Fitting a minibinder to a helical patch on an MPN domain protein

How do you grip a surface that is partly oily and partly charged? The site on this MPN domain-containing protein from Rubrivirga marina is built from helices, where leucine, valine, alanine and phenylalanine sit beside arginine, lysine and glutamate. A binder has to cover the nonpolar side chains without stranding the charged ones away from water. Nothing here is measured: structures and outcomes alike are computed.

The target: MPRLDVPVFSVRLVRERSHETAVVRTPADAARLCCELLDGFDREVFLAVALSTSSRVIGAHVCHVGTVDASVASPREVFRFCLLCNARSVLVAHNHPSGSLEPSRADVVVSKQLKAAGEAVGVGLVDSLVVGYDGRYTSLVDRGLL

The starting binder, 65 residues long: KKITFEELFEEVVSKVPIDDDEELLDFFLDFLLAFGFYIVENSDDDKDESENVDSFRKFLKKRFN

Folding the sequences together gives this model.
């Protein structure tokens, strides 16, 4: 029996592109998936990808669209999504309007907050990616920033 | 005396008049993020989850009592 009642809301799932074969084991797997999911957006987007215990994609949710106040909107929406879809772990990604792959100081702070909060509720942060055009990306884990 | 993060939340929420499920979830998320921020600012890698929760509980008592 769940400890908390949660509201019912719509969750955008990407099951058709990532169902039986979508497993995220490496940063390259993660980047490929996030670049595909962010394809077609022409503005800043913050994305969460929920993963099962077998690292299969449960679903994906666009947590924020628009201007760069990621420190306010995105962490709350990430965990709302993860708790409602019962995620084991989560991968996050975002783009910059400029196409820059450089993580900002705010990006790092938010990612560390997500990691610490995730440990408390059993939803581990796998990585935080900055994705650019044409499949390019930066991994905060690979950079030693997480 | 070790409590889990969830047990601490239950202790805190018992003091607040929240009956609506959406409001309760929002409060839980705000509480979770406050904990995440606290850990980033005030803890090191040597503490386990139980120690971190206990430290946060003491911080909250000093701030809100």
């Amino acid at each position: 029996m769940p400890r908390l009642d949660v509201p019912v809301f719509s969750v955008r799932l990407v099951r058709e592109r990532s169902h039986e074969t979508a497993v995220v084991r490496t940063p390259a797997d993660a980047a490929r998936l996030c670049c595909e999911l962010l394809d077609g957006f022409d503005r800043e987007v913050f994305l969460a990808v929920a993963l099962s215990t077998s690292s299969r994609v449960i679903g994906a949710h666009v947590c924020h669209v628009g201007t760069v106040d990621a420190s306010v909107a995105s962490p709350r929406e990430v965990f709302r999504f993860c708790l409602l879809c019962n995620a084991r772990s989560v991968l996050v990604a975002h783009n910059h309007p400029s196409g820059s792959l450089e993580p900002s100081r705010a990006d790092v702070v938010v990612s560390k907050q997500l990691k610490a909060a995730g440990e408390a509720v059993g939803v581990g942060l796998v990585d935080s990616l900055v994705v650019g055009y044409d499949g390019r990306y930066t991994s905060l884990v690979d950079r030693g920033l997480l | 005396k070790k409590i889990t993060f969830e047990e601490l939340f239950e202790e805190v929420v018992s003091k607040v008049p929240i009956d609506d499920d959406e409001e309760l979830l929002d409060f839980f998320l705000d509480f979770l993020l406050a904990f995440g921020f606290y850990i980033v600012e005030n803890s090191d890698d040597d503490k386990d989850e139980s120690e971190n929760v206990d430290s946060f509980r003491k911080f909250l008592k000093k701030r809100f009592n």

Most of the starting contacts come from the binder's second helix. Its Phe28, Leu29 and Leu32 lie over a patch that includes the target's Phe79, Leu83 and Val121, while its Asp26 and Asp30 form salt bridges with target arginines. Each variant is made from the best design so far, the baseline, and compared with it. Mutations always refer to binder residues.

1. The variant with glutamine in place of Glu10 and tyrosine in place of Asp26 shows a large predicted loss in affinity. In the baseline, Glu10 pairs with the target's Arg3, and Asp26 with its Arg76 and Arg80. Both replacements are neutral, and the variant has no reliable placement on the target. Lost charge pairing is a plausible cause, though either mutation could be responsible.

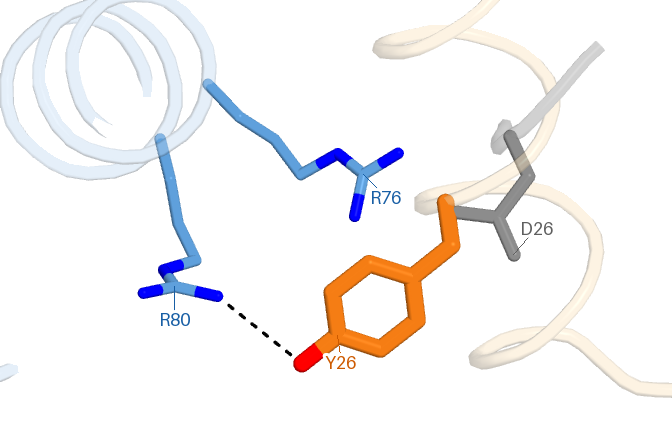
Tyrosine in place of Asp26 near the target's Arg76 and Arg80, with the old side chain gray, the new one orange and target residues blue. Each close-up shows one of several predicted models, with close polar atoms joined by dashes; the discussion ignores those that don't recur across predictions.

2. Here's what tyrosine in place of Phe28 does: it sharply lowers predicted affinity. The phenylalanine rests against the target's Leu83 and Val121, and with tyrosine the model finds no convincing complex. The only addition is a hydroxyl, which may be hard to accommodate among nonpolar neighbors in this design.

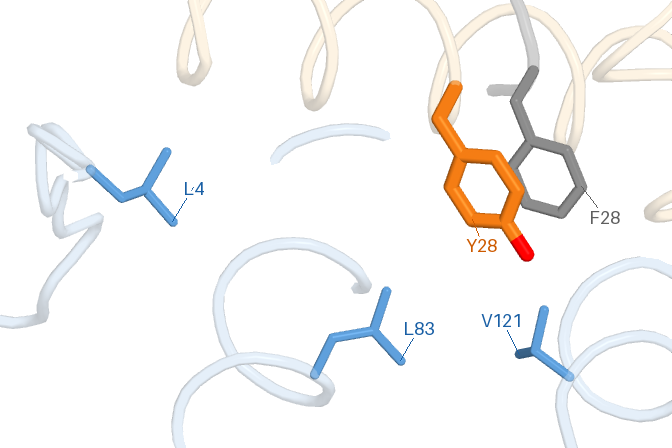
Tyrosine in place of Phe28, with the target's Leu4, Leu83 and Val121.

3. Introducing phenylalanine in place of Leu25 and tyrosine in place of Leu32 greatly lowers predicted affinity. Leu25 only grazes the target's Pro7 and Arg80, whereas Leu32 nestles against its Phe79, Ala117 and Val121. The variant's position is uncertain, but crowding at the more engaged site, 32, is a reasonable suspicion.

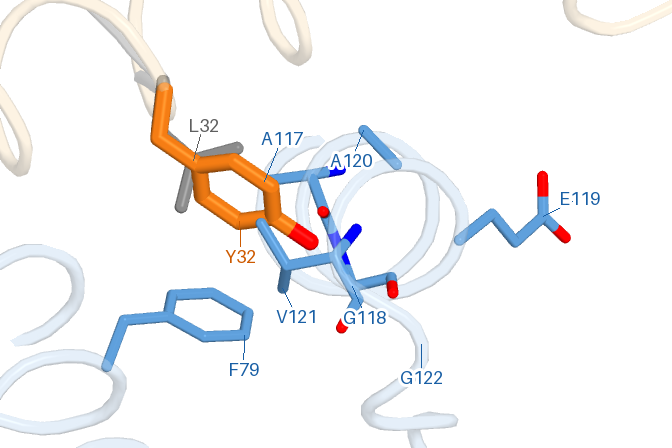
Tyrosine in place of Leu32, overlaid on the earlier pose near the target's Phe79, Ala117 and Val121.

4. With lysine in place of Glu10 and glutamate in place of Val40, the binder is expected to bind far less readily. One mutation reverses the charge that paired with the target's Arg3. The other puts an acid where valine lay along its Lys112 and Gln113. A nearby lysine might seem to invite glutamate, but no dependable binding arrangement emerges, and the two effects cannot be separated.

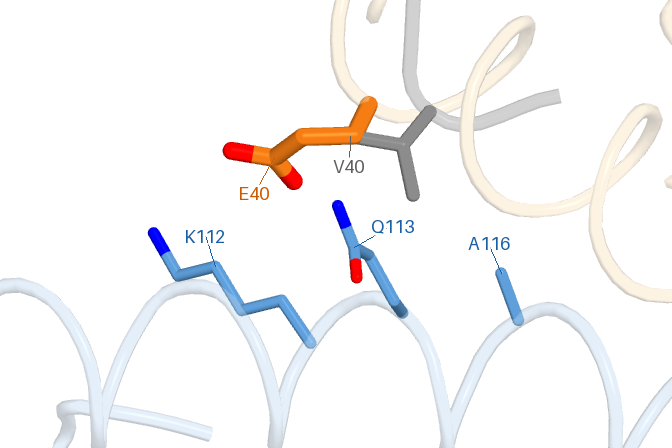
Glutamate in place of Val40, with the target's Lys112, Gln113 and Ala116.

5. Tryptophan in place of Leu32 and threonine in place of Phe37 give a large loss in computed affinity. The largest aromatic side chain replaces the leucine beside the target's Phe79, and the ring that leaned on its Gln113 disappears. The model cannot place this variant with confidence. Excess bulk at 32 is again a suspect, though it is not tested alone.

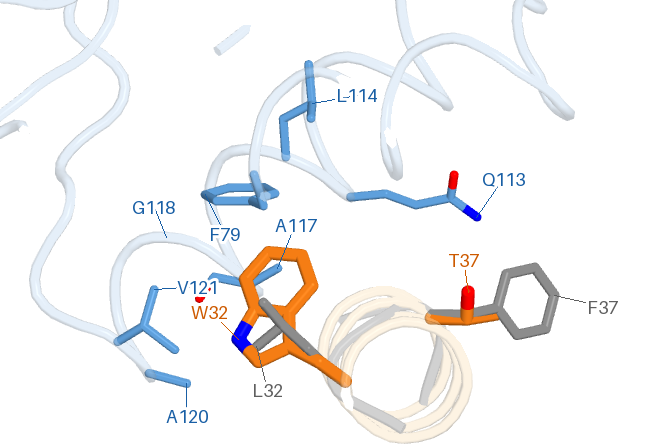
Tryptophan in place of Leu32 and threonine in place of Phe37, overlaid on the earlier pose near the target's Phe79, Gln113 and Ala117.

6. Here's what alanine in place of Leu32 does: it lowers predicted affinity steeply. A lone methyl group has much less reach toward the target's Phe79, Ala117 and Val121, and the complex becomes ill-defined. The starting design appears to depend on leucine filling that space.

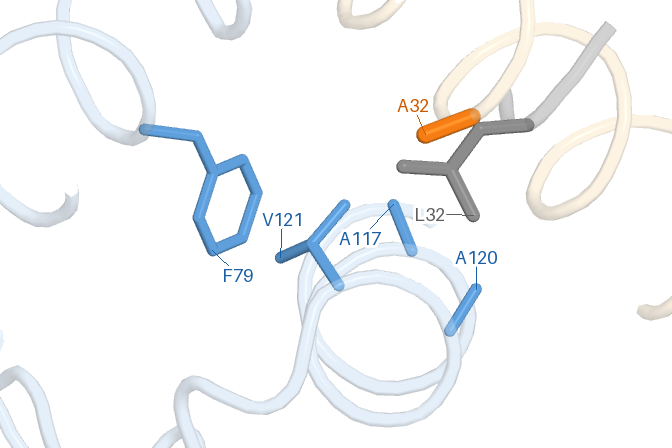
Alanine in place of Leu32, with the target's Phe79, Ala117, Ala120 and Val121.

7. Introducing valine in place of Glu22 and aspartate in place of Leu29 greatly lowers predicted affinity. Glu22 has no stable partner, but Leu29 fits among the target's Arg76, Phe79 and Arg80. Arginine has a hydrocarbon stem as well as a charged tip, so this spot may suit leucine better than an acid. With no trustworthy pose and two mutations, that remains an inference.

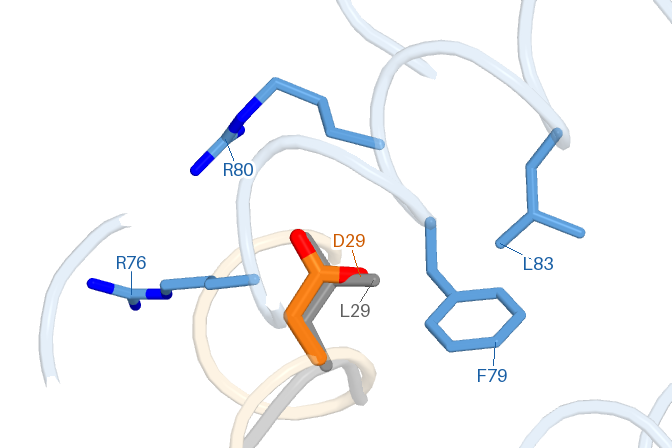
Aspartate in place of Leu29, overlaid on the earlier pose near the target's Arg76, Phe79 and Arg80.

8. With valine in place of Leu33 and glutamate in place of Phe37, the binder is expected to bind far more readily. The smaller valine keeps leucine's contacts with the target's Pro75 and Arg76, while glutamate only brushes Gln113, where the ring used to rest. Perhaps the helix seats better with less bulk, or position 37 prefers a water-friendly group. The contacts don't settle it, and both mutations enter the baseline.

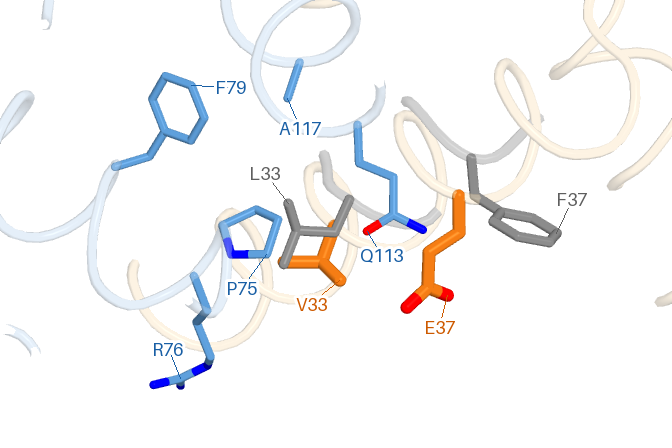
Valine in place of Leu33 and glutamate in place of Phe37, with the target's Pro75, Arg76 and Gln113.

9. The variant with leucine in place of Val33 and isoleucine in place of Glu49 shows essentially no change in predicted affinity. The restored leucine touches the target's Pro75 but loses Arg76. On the binder's third helix, isoleucine settles against the target's Glu119 and Ala120, which glutamate hardly reached. A gain and a loss may cancel, or both may be negligible. The baseline stays.

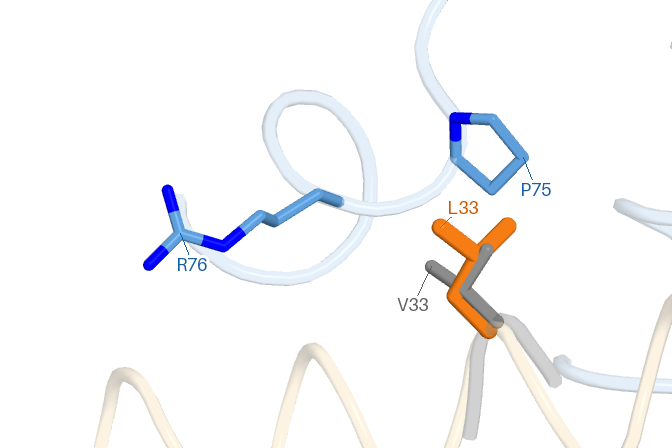
Leucine in place of Val33, with the target's Pro75 and Arg76.

10. Here's what glutamate in place of Asp30 does: it lowers predicted affinity. The salt bridge to the target's Arg76 survives, and the binder's Glu37 even draws closer to Gln113, so the contacts offer no clear explanation. The longer, more flexible acid may pay more to hold the same pairing.

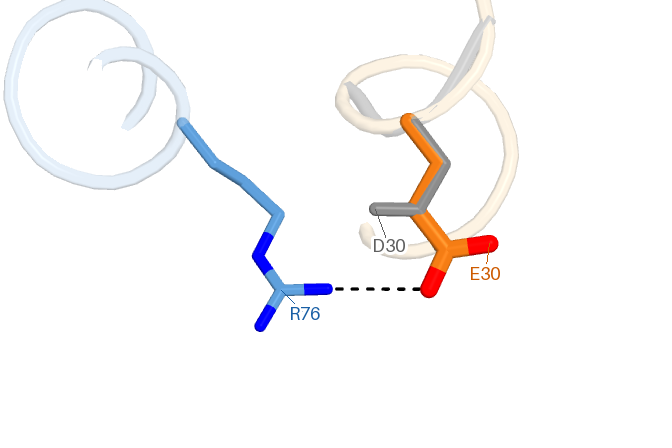
Glutamate in place of Asp30 beside the target's Arg76, with the old binder overlaid on the new pose.

11. Introducing arginine in place of Glu6 and phenylalanine in place of Leu25 raises predicted affinity. Leu25 was only skimming the target's Arg80, Leu83 and Leu84, and the broader ring now lies firmly against them. Arg6 lightly touches the target's Leu83 and Val121, where glutamate had no lasting contact. Better nonpolar coverage is a likely contributor, but the credit belongs to the pair, and both are carried forward.

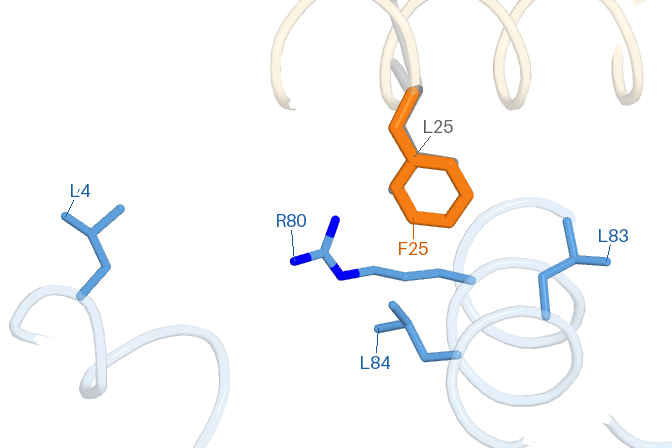
Phenylalanine in place of Leu25, with the target's Arg80, Leu83 and Leu84.

12. With alanine in place of Arg6 and glutamine in place of Glu22, the binder is expected to bind far less readily. Alanine gives up arginine's light touch on the target's Leu83 and Val121. Gln22 newly grazes its Val11 and Arg80, and the binder's Glu37 moves against Gln113. These small shifts hardly explain so large a drop, though Arg6 or the charge at 22 may matter more than contacts suggest.

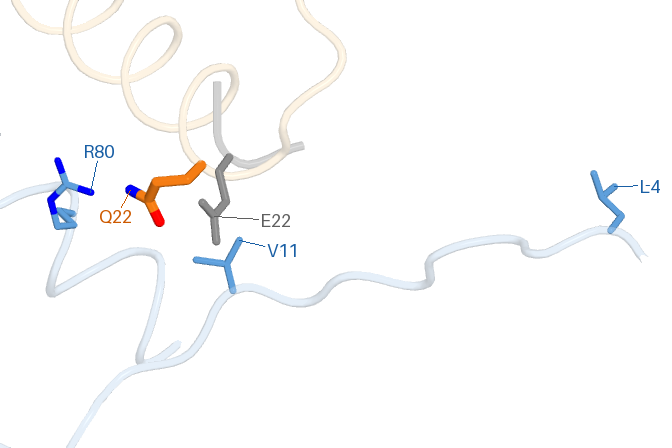
Glutamine in place of Glu22, with the target's Leu4, Val11 and Arg80.

13. Tyrosine in place of Leu32 and aspartate in place of Glu37 give a large loss in computed affinity. The acid near the target's Gln113 gets shorter, the side chain facing its Phe79, Ala117 and Val121 gets bigger, and the binder no longer has a well-defined position. The recurrence with an aromatic at 32 suggests limited room, although a second mutation has always been present.

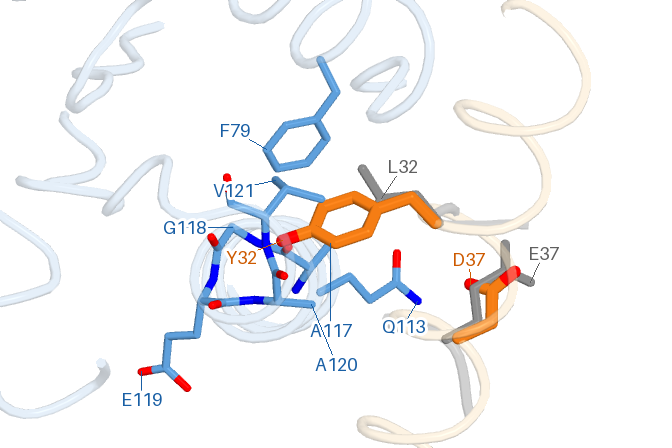
Tyrosine in place of Leu32 and aspartate in place of Glu37, overlaid on the earlier pose near the target's Phe79, Gln113 and Val121.

14. Here's what glutamine in place of Arg6 and alanine in place of Glu49 do: they sharply lower predicted affinity. Arg6 was brushing the target's Leu83 and Val121, and Glu49 its Glu119 and Ala120. Neither replacement holds a steady contact. As in variant 12, a large drop accompanies the removal of Arg6, which hints at its value without isolating it.

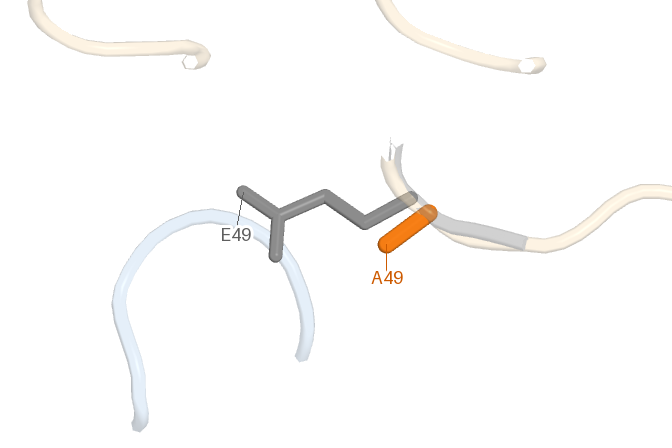
Alanine in place of Glu49, with the old binder overlaid on the new pose and no target residue close enough to draw.

15. Introducing leucine in place of Glu49 raises predicted affinity. A marginal contact with the target's Glu119 and Ala120 becomes a snug one. Leucine probably helps by covering nonpolar surface, and may also relieve repulsion between two acids. Isoleucine made similar contacts in variant 9, where the accompanying mutation could have masked a benefit. Leu49 joins the baseline.

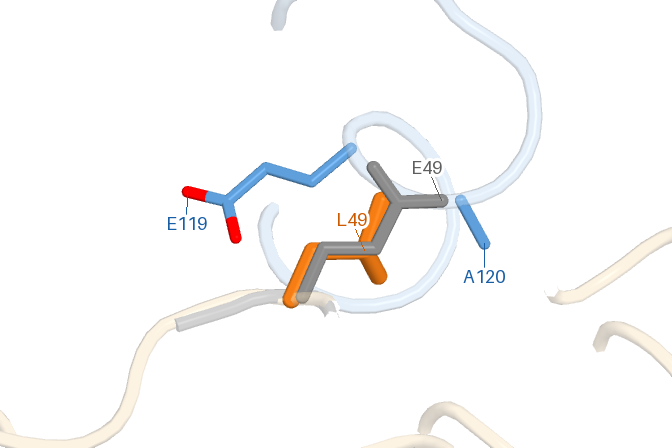
Leucine in place of Glu49, with the target's Glu119 and Ala120.

16. With glutamate in place of Asp21 and tyrosine in place of Phe28, the binder is expected to bind far less readily. Glu21 just reaches the target's Pro7, where aspartate had no steady partner. Tyr28 keeps the ring's contacts with the target's Leu83 and Val121, and the binder's Glu37 closes on Gln113. Lost contacts don't account for the drop, so the hydroxyl is again a suspect.

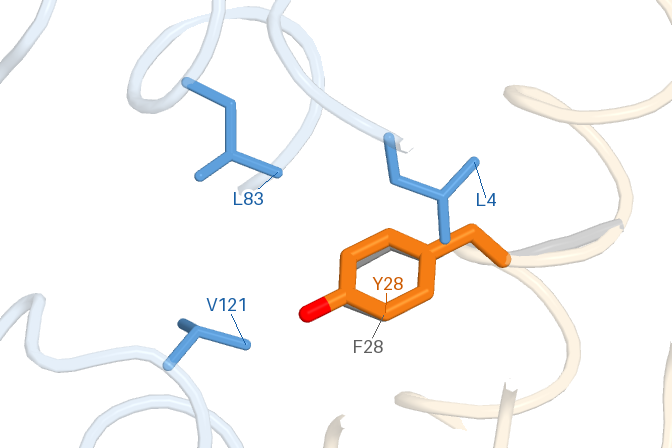
Tyrosine in place of Phe28 near the target's Leu83 and Val121, with the old binder overlaid on the new pose.

17. The variant with isoleucine in place of Leu29 and glycine in place of Ser43 shows about the same predicted affinity. Isoleucine retains the target's Arg76 and Phe79 but lets go of Arg80, and the binder shifts its position. Loop residue 43 has no stable target contact in either form. Position 29 seems to tolerate another branched hydrocarbon, but the baseline is unchanged.

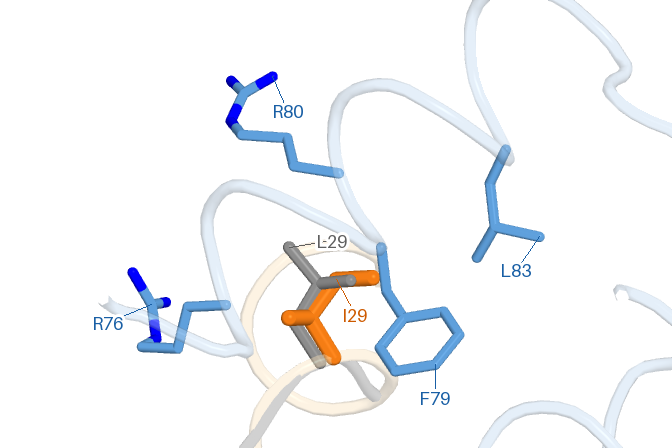
Isoleucine in place of Leu29, with the target's Arg76, Phe79 and Arg80.

18. Here's what tyrosine in place of Phe28 does alone on this baseline: it lowers predicted affinity. The ring still meets the target's Leu83 and Val121, consistent with a cost for confining the hydroxyl there. The drop is milder than in variant 16, suggesting that Glu21 added to that loss.

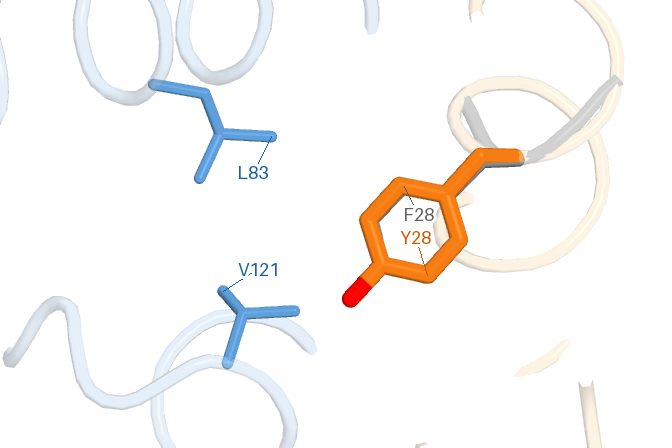
Tyrosine in place of Phe28 beside the target's Leu83 and Val121, with the old binder overlaid on the new pose.

19. Introducing tyrosine in place of Phe28 together with alanine in place of Leu32 keeps predicted affinity about the same. Tyr28 holds the target's Val121 but leaves Leu83, while Ala32 loses Phe79 and only grazes Ala117 and Val121. Meanwhile, the binder's Phe35 gains contact with the target's Ala116, and its Glu37 with Gln113. Each mutation was costly alone, though alanine was tested that way only on the starting design. Shrinking residue 32 may give tyrosine room, one helical turn away, or let the helix resettle. The baseline stands.

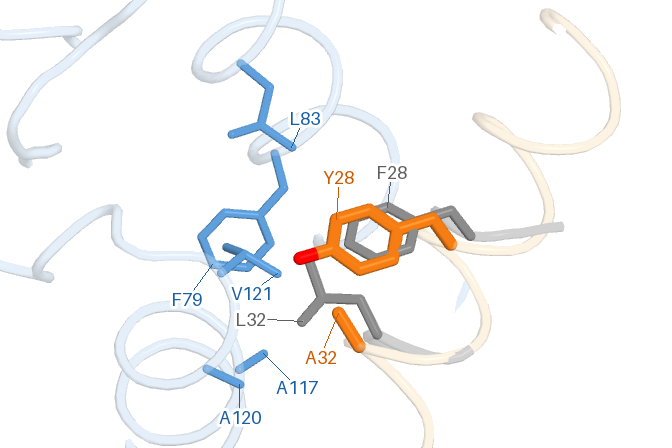
Tyrosine in place of Phe28 and alanine in place of Leu32, with the target's Phe79, Leu83 and Val121.

The best design overall is variant 15, which carries Arg6, Phe25, Val33, Glu37 and Leu49. It has a confidently modelled interface and is predicted to bind far better than the start.

Its sequence: KKITFRELFEEVVSKVPIDDDEELFDFFLDFLVAFGEYIVENSDDDKDLSENVDSFRKFLKKRFN

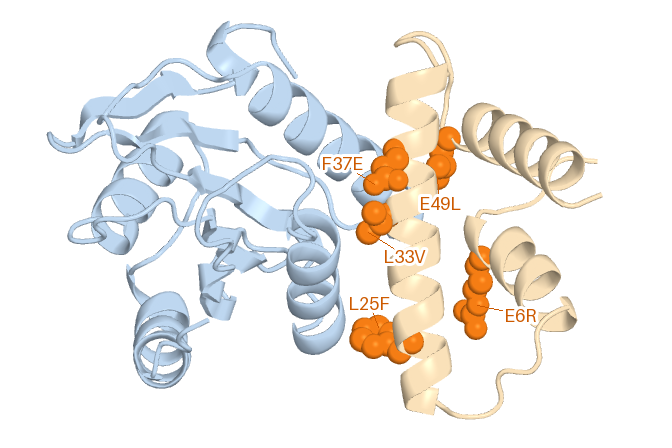
The final complex, with the target pale blue, the binder pale orange and side chains that differ from the start as orange spheres.

So what does this target want? The predictions favor a nonpolar stripe along the binder's second helix. Phe25 covers the target's Arg80, Leu83 and Leu84, Phe28 meets Leu83 and Val121, Leu29 lies among Arg76, Phe79 and Arg80, and Leu32 spans Phe79, Ala117 and Val121. Beside that stripe, the binder's Asp26 pairs with the target's Arg76 and Arg80, and its Asp30 with Arg76, where the shorter acid is preferred.

Toward the edges, the predictions favor leucine at binder position 49, against the target's Glu119 and Ala120. They also favor compact Val33 together with polar Glu37, and Arg6 together with Phe25. The binder's Phe5, Phe35, Ile39 and Val40 extend the nonpolar coverage across the target's Ala120, Ala116, Lys112 and Gln113, although none is tested alone.

The predictions argue against tyrosine at 28 while leucine occupies 32, and against alanine at 32 on its own in the starting design. With less certainty, since these come in pairs of mutations, they disfavor aromatics at 32, acids at 29 or 40, and removing Arg6 or the charges at 10 and 26. Neighboring side chains are best chosen together, because what fits at 28 appears to depend on what sits at 32.